Biochemist: One leucine on a strand of the target, fructose-bisphosphate aldolase from leotiomyceta, offers our nanobody both a hydrophobic side chain and a backbone hydrogen bond.

The target sequence is: MSYNVYLIMSTGMPRDHHALFVETNPATGSGHIYQVTGNIQNGMVFEDKPGEPPDQQPTFHGKTLLGSVRGDYEKAFKDVCLGTEPPKKQFDGPRRLYPTDPIRRCQEWTAEAIRALSSAGILL

The starting nanobody is: EVQLVESGGGVVQPGGSLRLSCAASGFTDDPLFSYWYRQAAGIERELIASINSNGNTIYVDSVKGRFTISRDNSENTMYLQMNSLRAEDTGLYYCARFYVTSGGYYTIDFYWGQGTLVTVSS

Structure prediction before any mutation:
């Protein structure tokens, strides 16, 4: 058994929010979401949860099929996501706390997680 | 600047074969994933095959055993060998590439070709 994995884009500011979605029920389009939430004033946190079909959500902006995972994916997938540190607090009001580091938000975390999942042989 | 160009489409009888090519130009990095999609009239574009940077391949059930994705990184070219073609394989075939690139921070980029038409008719 295998499940499709999508990059989900939803409305956000200043850029779209990105999340990973594993479609575990192709008949309904539901599955499991993996993402970071919050902001870089306070730091972001990892979240995984069951999800309704992304294209039925009011903030939905698009989805892109990335590849697939095997049916026993869940622990390994989550472990890699947890190993990808969420974006830290990077601002104190208008001031950058780490001025030499690139800014990291949800899109950067998501790209890192995709690369890590592919490198680990989990995202095929 | 960057460009993906499909070729090799045409008209073929059921049971025949075609080989599609996807030539890439202007890219400075290798993609994380490369894909073939197809779109039949009145249907959404569907993934049919993929190959990742490690060479692992995935096929949807309807093409398994009939289609083979491959690549030649030295020529920046990806291929789709299509055998035992059926009428339901008729459609516009697109190649696509997915990148995670660094230009000071990581970005996700997805590129599409223009498509090449495959018609399977008796």
């Amino acid at each position: 058994m295998s499940y499709n994995v999508y990059l989900i884009m939803s409305t956000g500011m200043p850029r779209d929010h990105h999340a990973l979605f594993v479609e575990t029920n192709p008949a309904t389009g539901s599955g499991h979401i993996y993402q970071v939430t919050g902001n870089i004033q306070n730091g972001m946190v990892f979240e995984d949860k069951p999800g309704e079909p992304p294209d039925q959500q009011p903030t939905f902006h698009g989805k892109t099929l990335l590849g697939s995972v095997r049916g026993d994916y869940e622990k390994a997938f989550k472990d890699v996501c947890l190993g990808t540190e969420p974006p830290k607090k990077q601002f104190d009001g208008p001031r950058r706390l780490y001025p030499t580091d690139p800014i990291r938000r949800c899109q950067e975390w998501t790209a890192e997680a995709i690369r890590a999942l592919s490198s680990a042989g989990i995202l095929l | 600047e960057v460009q993906l160009v499909e070729s090799g489409g045409g008209v073929v009888q059921p049971g025949g074969s075609l080989r599609l090519s996807c030539a890439a130009s202007g890219f400075t990095d290798d993609p994380l994933f490369s894909y073939w999609y197809r779109q039949a009239a009145g249907i959404e574009r569907e993934l049919i095959a993929s190959i990742n940077s490690n060479g692992n391949t995935i096929y949807v059930d309807s093409v398994k055993g009939r289609f083979t994705i491959s690549r030649d990184n030295s020529e920046n070219t990806m291929y789709l060998q299509m055998n035992s073609l059926r009428a339901e394989d008729t459609g516009l075939y697109y190649c696509a590439r997915f990148y995670v690139t660094s230009g000071g921070y990581y970005t996700i980029d997805f590129y599409w070709g223009q498509g090449t038409l495959v018609t399977v008719s008796s």

What surrounds that leucine?

Structural biologist: The structures and binding effects here are all predicted, and none is measured. Numbering each chain sequentially, without an antibody scheme, that leucine is target L66. Its strand, T64 to S68, forms the site together with L7, a helix bearing A111, I114 and R115, and nearby loops. Every mutation we discuss is in the binder.

Biochemist: What does Y106W do in CDR3?

Structural biologist: Y106 lies against target A111, E112 and R115. The mutation is predicted to be harmless, with no gain, so the parent sequence stays. Tryptophan keeps E112 and R115 but loses A111, suggesting that either aromatic ring can cover this helix.

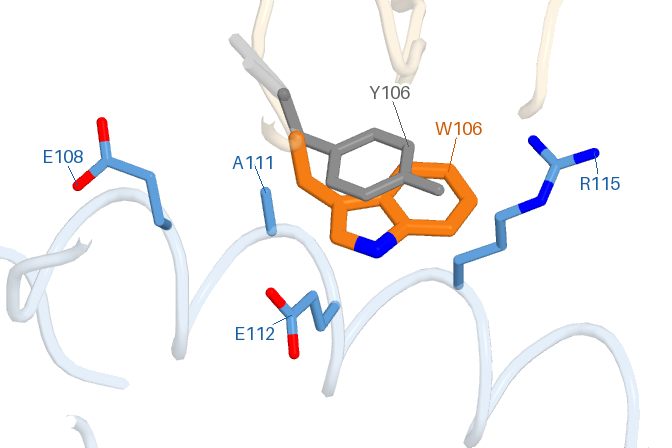
Binder Y106W beside target A111, E112 and R115, with the old side chain gray, the new one orange and target residues blue. Each close-up shows one of several predicted models, with close polar atoms joined by dashes; the text counts only contacts that most of the models share.

Biochemist: And Y35I+V100Y?

Structural biologist: Y35 in CDR1 rests on target L66 and hydrogen-bonds to its backbone, while V100 in CDR3 meets target A111 and R115. Predicted affinity is lower. The mutant has no reliable pose, so reasons are inferences: isoleucine lacks the hydroxyl, and tyrosine may crowd the helix.

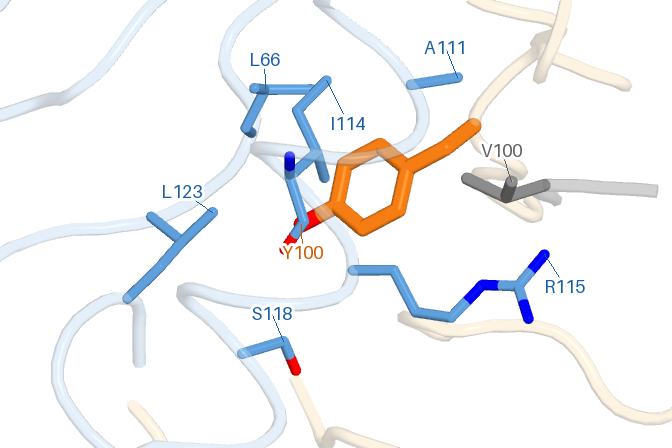
Binder V100Y, overlaid on the parent's pose, near target A111, I114 and R115.

Biochemist: How about V100K+F110N, both in CDR3?

Structural biologist: V100 sits on the helix, and F110 touches target T64. The pair is predicted to destabilize the complex. Its contacts are uncertain, but making either hydrophobic side chain polar could cost packing, and lysine may be repelled by target R115.

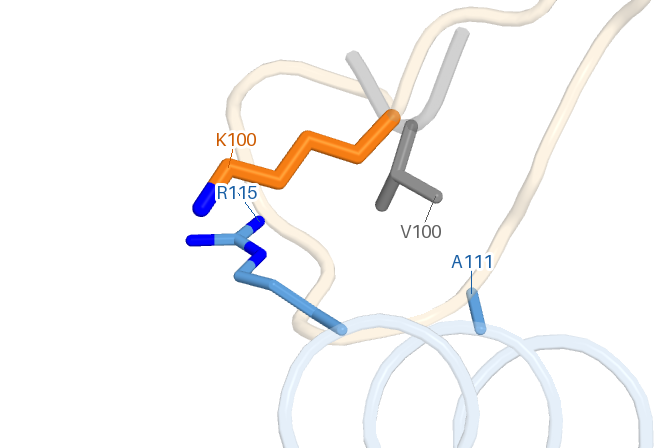
Binder V100K, overlaid on the parent's pose, with target A111 and R115.

Biochemist: What happens with Y35I+Y106Q?

Structural biologist: These tyrosines contact the target's strand and helix, respectively. Replacing them is predicted to be harmful, and no dependable binding mode emerges. Both mutants containing Y35I fare poorly, which casts suspicion on it, though neither isolates it.

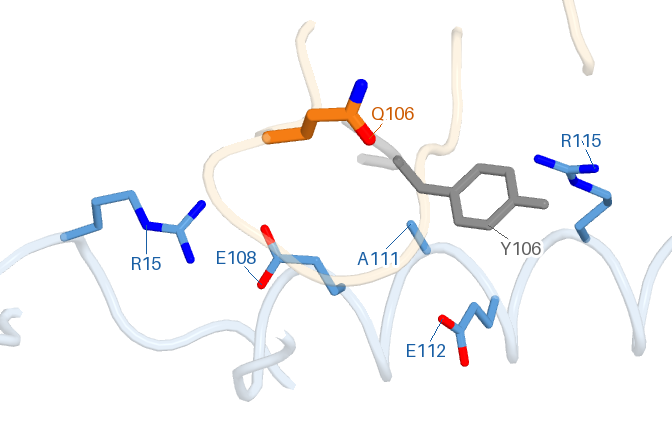
Binder Y106Q, overlaid on the parent's pose, near target A111, E112 and R115.

Biochemist: And L32E+F98W?

Structural biologist: L32 in CDR1 touches target S118, and F98 in CDR3 nestles against target L66 and I114. Predicted affinity is lower, with the geometry unresolved. Tryptophan may be too bulky for that patch, or glutamate may be costly to strip of water.

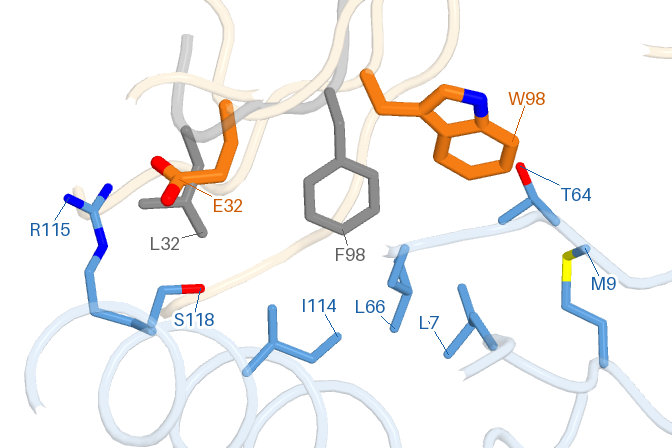
Binder L32E+F98W with target L66, I114, R115 and S118.

Biochemist: What about S34M+N52S?

Structural biologist: S34 in CDR1 has no consistent target contact, and N52 in CDR2 only grazes target L123 and L124. Together the mutations are predicted to be harmful. The mutant cannot be placed reliably, and those sparse contacts don't explain the loss.

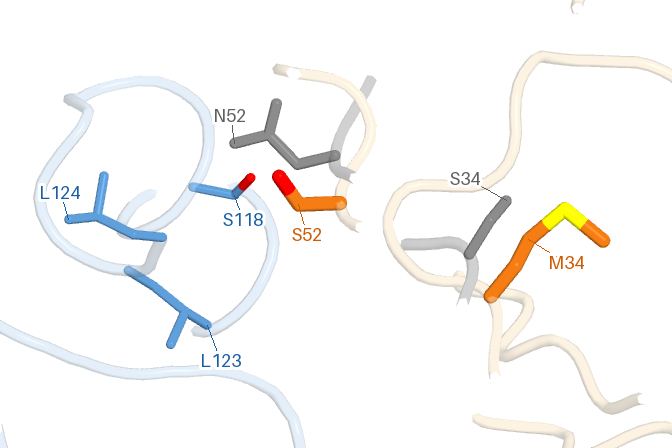
Binder S34M+N52S with target S118, L123 and L124.

Biochemist: And N52K?

Structural biologist: That replaces the same asparagine beside the target's terminal leucines. It is predicted to destabilize the complex. There is no trustworthy pose, but a long, charged side chain may fit poorly beside those hydrophobic residues.

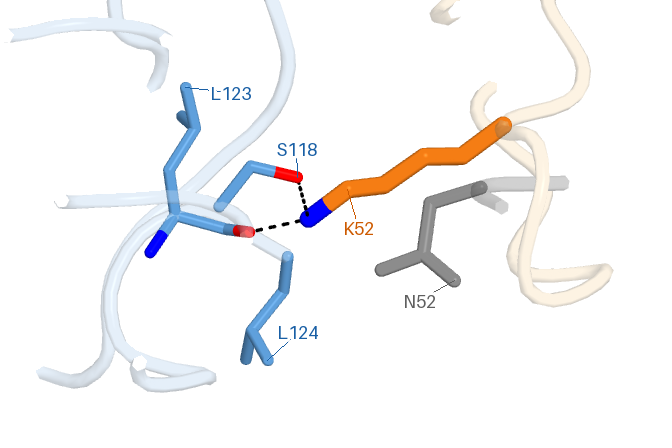
Binder N52K with target S118, L123 and L124.

Biochemist: How does I58D+I108V fare?

Structural biologist: I58 in CDR2 leans on target S68, and I108 in CDR3 on target L7 and A111. This mutant's predicted affinity is lower, and its placement is unclear. Aspartate may bury a charge, or the shorter valine may leave a gap.

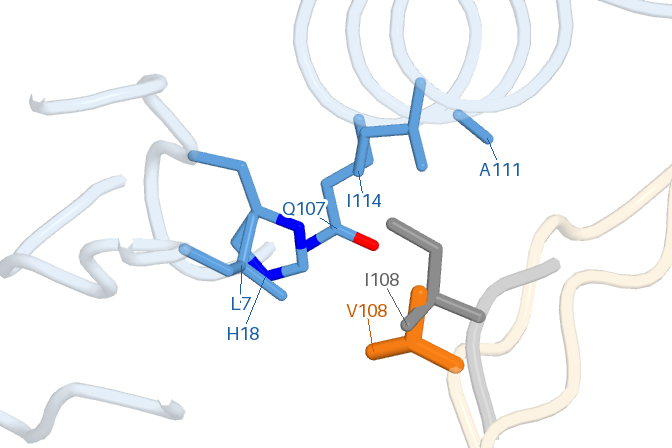
Binder I108V near target L7, A111 and I114.

Biochemist: What does F98N do?

Structural biologist: It removes the ring lying against target L66 and I114, and is predicted to be harmful. The new contacts are unresolved, but asparagine is probably too small and polar for that surface. Together with the mutant containing F98W, this hints that both size and hydrophobicity matter.

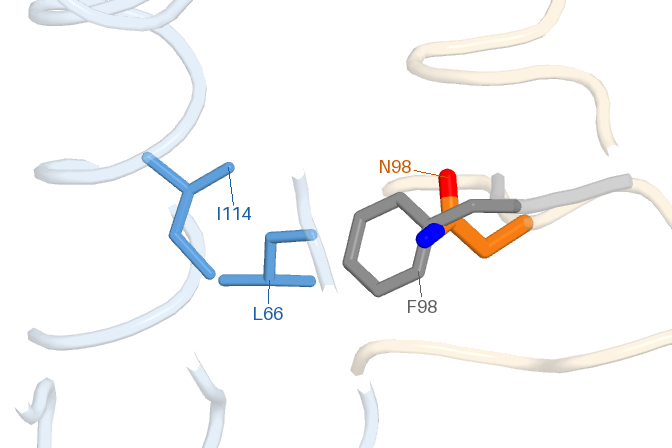
Binder F98N with target L66 and I114.

Biochemist: And N56P+F110S?

Structural biologist: N56 in CDR2 brushes target L124, while F110 meets target T64. Predicted affinity is lower, without a settled pose. Proline could distort CDR2. Alternatively, losing the F110 ring could matter, which would also fit the mutant containing F110N.

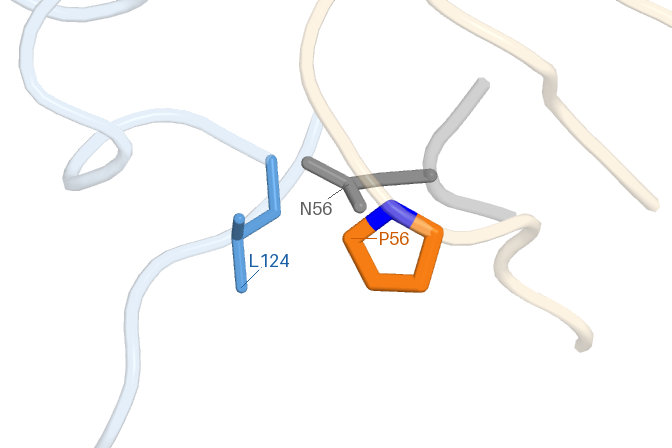
Binder N56P, overlaid on the parent's pose, beside target L124.

Biochemist: What about L32N+I58Y?

Structural biologist: L32 and I58 contact target S118 and S68, respectively. The combination is predicted to destabilize the complex, leaving no clear arrangement to inspect. Both positions may prefer aliphatic side chains, although neither is changed alone.

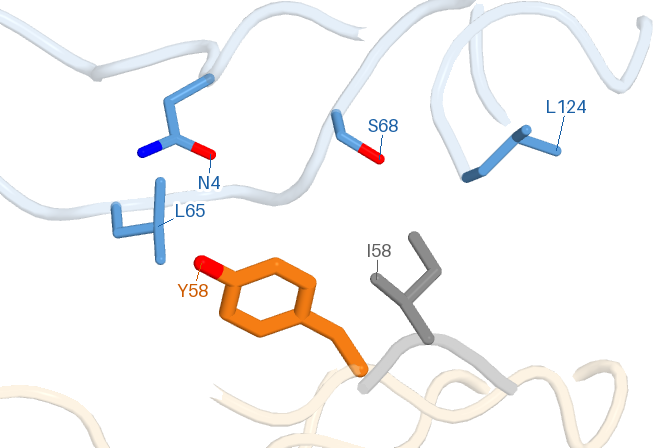
Binder I58Y near target L65, S68 and L124.

Biochemist: And Y35F?

Structural biologist: Y35 both touches target L66 and hydrogen-bonds to its backbone. Removing just its hydroxyl is predicted to be harmful. The pose is uncertain, but the lost hydrogen bond is the likely cause, consistent with both mutants containing Y35I.

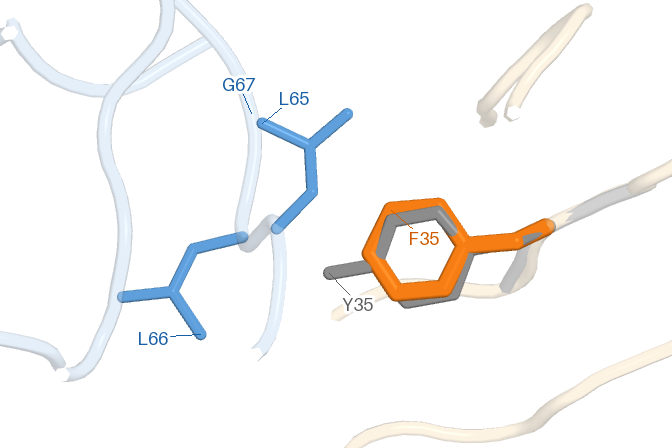
Binder Y35F, overlaid on the parent's pose, with target L65, L66 and G67.

Biochemist: What does N52S do alone?

Structural biologist: In the parent sequence, still the starting nanobody, N52 skims target L123 and L124. Predicted affinity is much higher, and this mutant becomes the parent sequence. Serine only grazes L124, but binder F98 gains contacts with target L7 and T64. A smaller side chain may let the nanobody settle closer, which fits the result with lysine. The loss with S34M+N52S now points to S34M, at least in that combination.

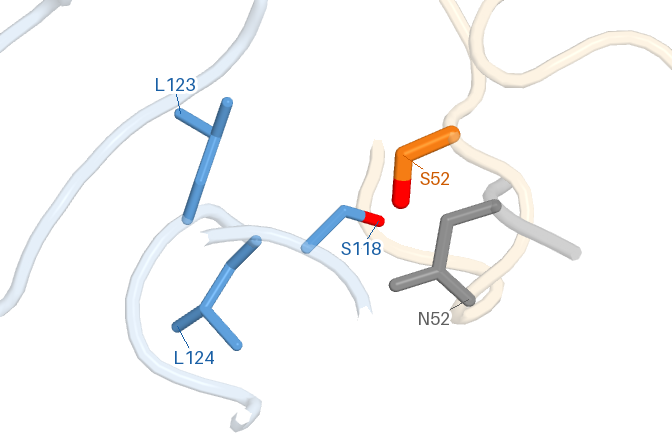
Binder N52S with target S118, L123 and L124.

Biochemist: On that background, what about P31A+Y106W?

Structural biologist: P31 in CDR1 makes no lasting target contact, and Y106 covers target A111, E112 and R115. Predicted affinity is essentially unchanged, so neither mutation is kept. Alanine also has no steady contact, tryptophan retains those helix contacts, and binder F98 loses target T64. Position 106 again seems to accept either ring.

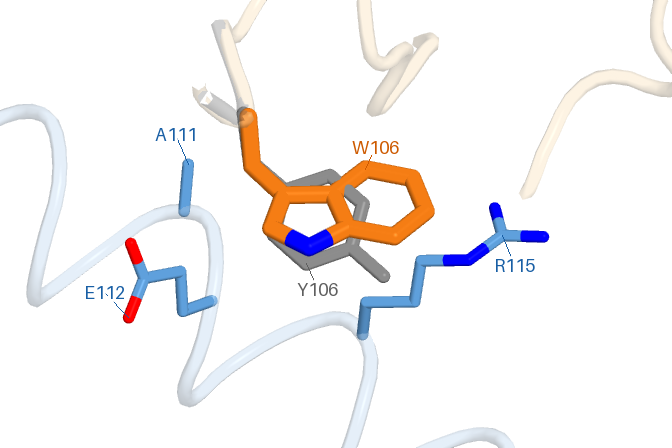
Binder Y106W against target A111, E112 and R115.

Biochemist: And N56H+S102K?

Structural biologist: In the current parent sequence, N56 hydrogen-bonds to target S68 and rests against L124, while S102 in CDR3 has no regular target partner. The pair is predicted to be helpful, and both are kept. Histidine preserves those interactions, lysine finds no steady partner, and binder Y105 gains target I103. Histidine's ring may suit the leucine while still bonding to serine, but the contacts don't establish which mutation is responsible.

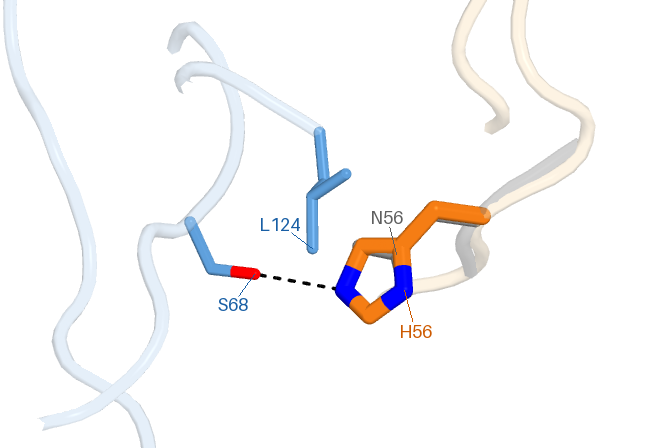
Binder N56H with target S68 and L124.

Biochemist: Which design comes out best overall?

Structural biologist: The one carrying N52S+N56H+S102K. Its predicted affinity is much higher than the starting nanobody's, and its interface is modelled with confidence.

Its sequence is: EVQLVESGGGVVQPGGSLRLSCAASGFTDDPLFSYWYRQAAGIERELIASISSNGHTIYVDSVKGRFTISRDNSENTMYLQMNSLRAEDTGLYYCARFYVTKGGYYTIDFYWGQGTLVTVSS

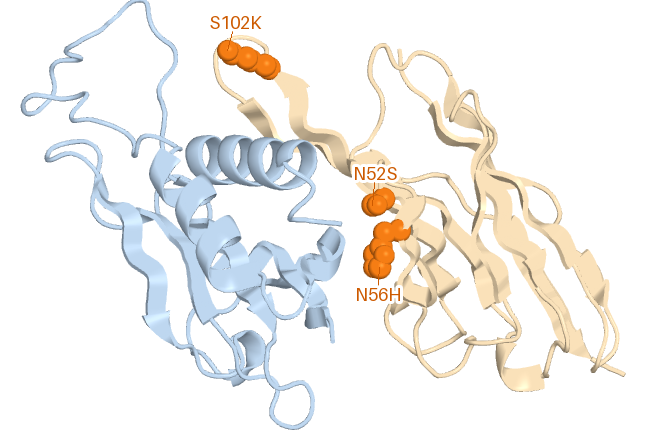
The whole final complex, with the target pale blue, the binder pale orange and the side chains of N52S+N56H+S102K as orange spheres.

Biochemist: So what does this target want from a binder?

Structural biologist: The predictions favor a hydrophobic center spanning strand and helix. Binder F98 contacts target L7, T64, L66 and I114, while the aliphatic V100 and I108 flank target A111. At binder position 35 they favor tyrosine, whose backbone hydrogen bond goes to target L66 at the start and L65 in the final model.

Around that center, they favor tyrosine or tryptophan at binder 106, a small serine at 52, and a hydrogen-bonding side chain at 56, where histidine is supported only alongside K102. In the final model, binder Y105 also covers the target's P102 to R104 loop, and binder D29 forms a salt bridge with target R115, though no mutant probes either.

The predictions argue most directly against removing the binder's Y35 hydroxyl, replacing F98 with a small polar residue, or putting lysine at 52. More tentatively, since the evidence comes from paired mutations, they disfavor methionine at 34, proline at 56, and polar or bulkier replacements at 32, 58 and 100.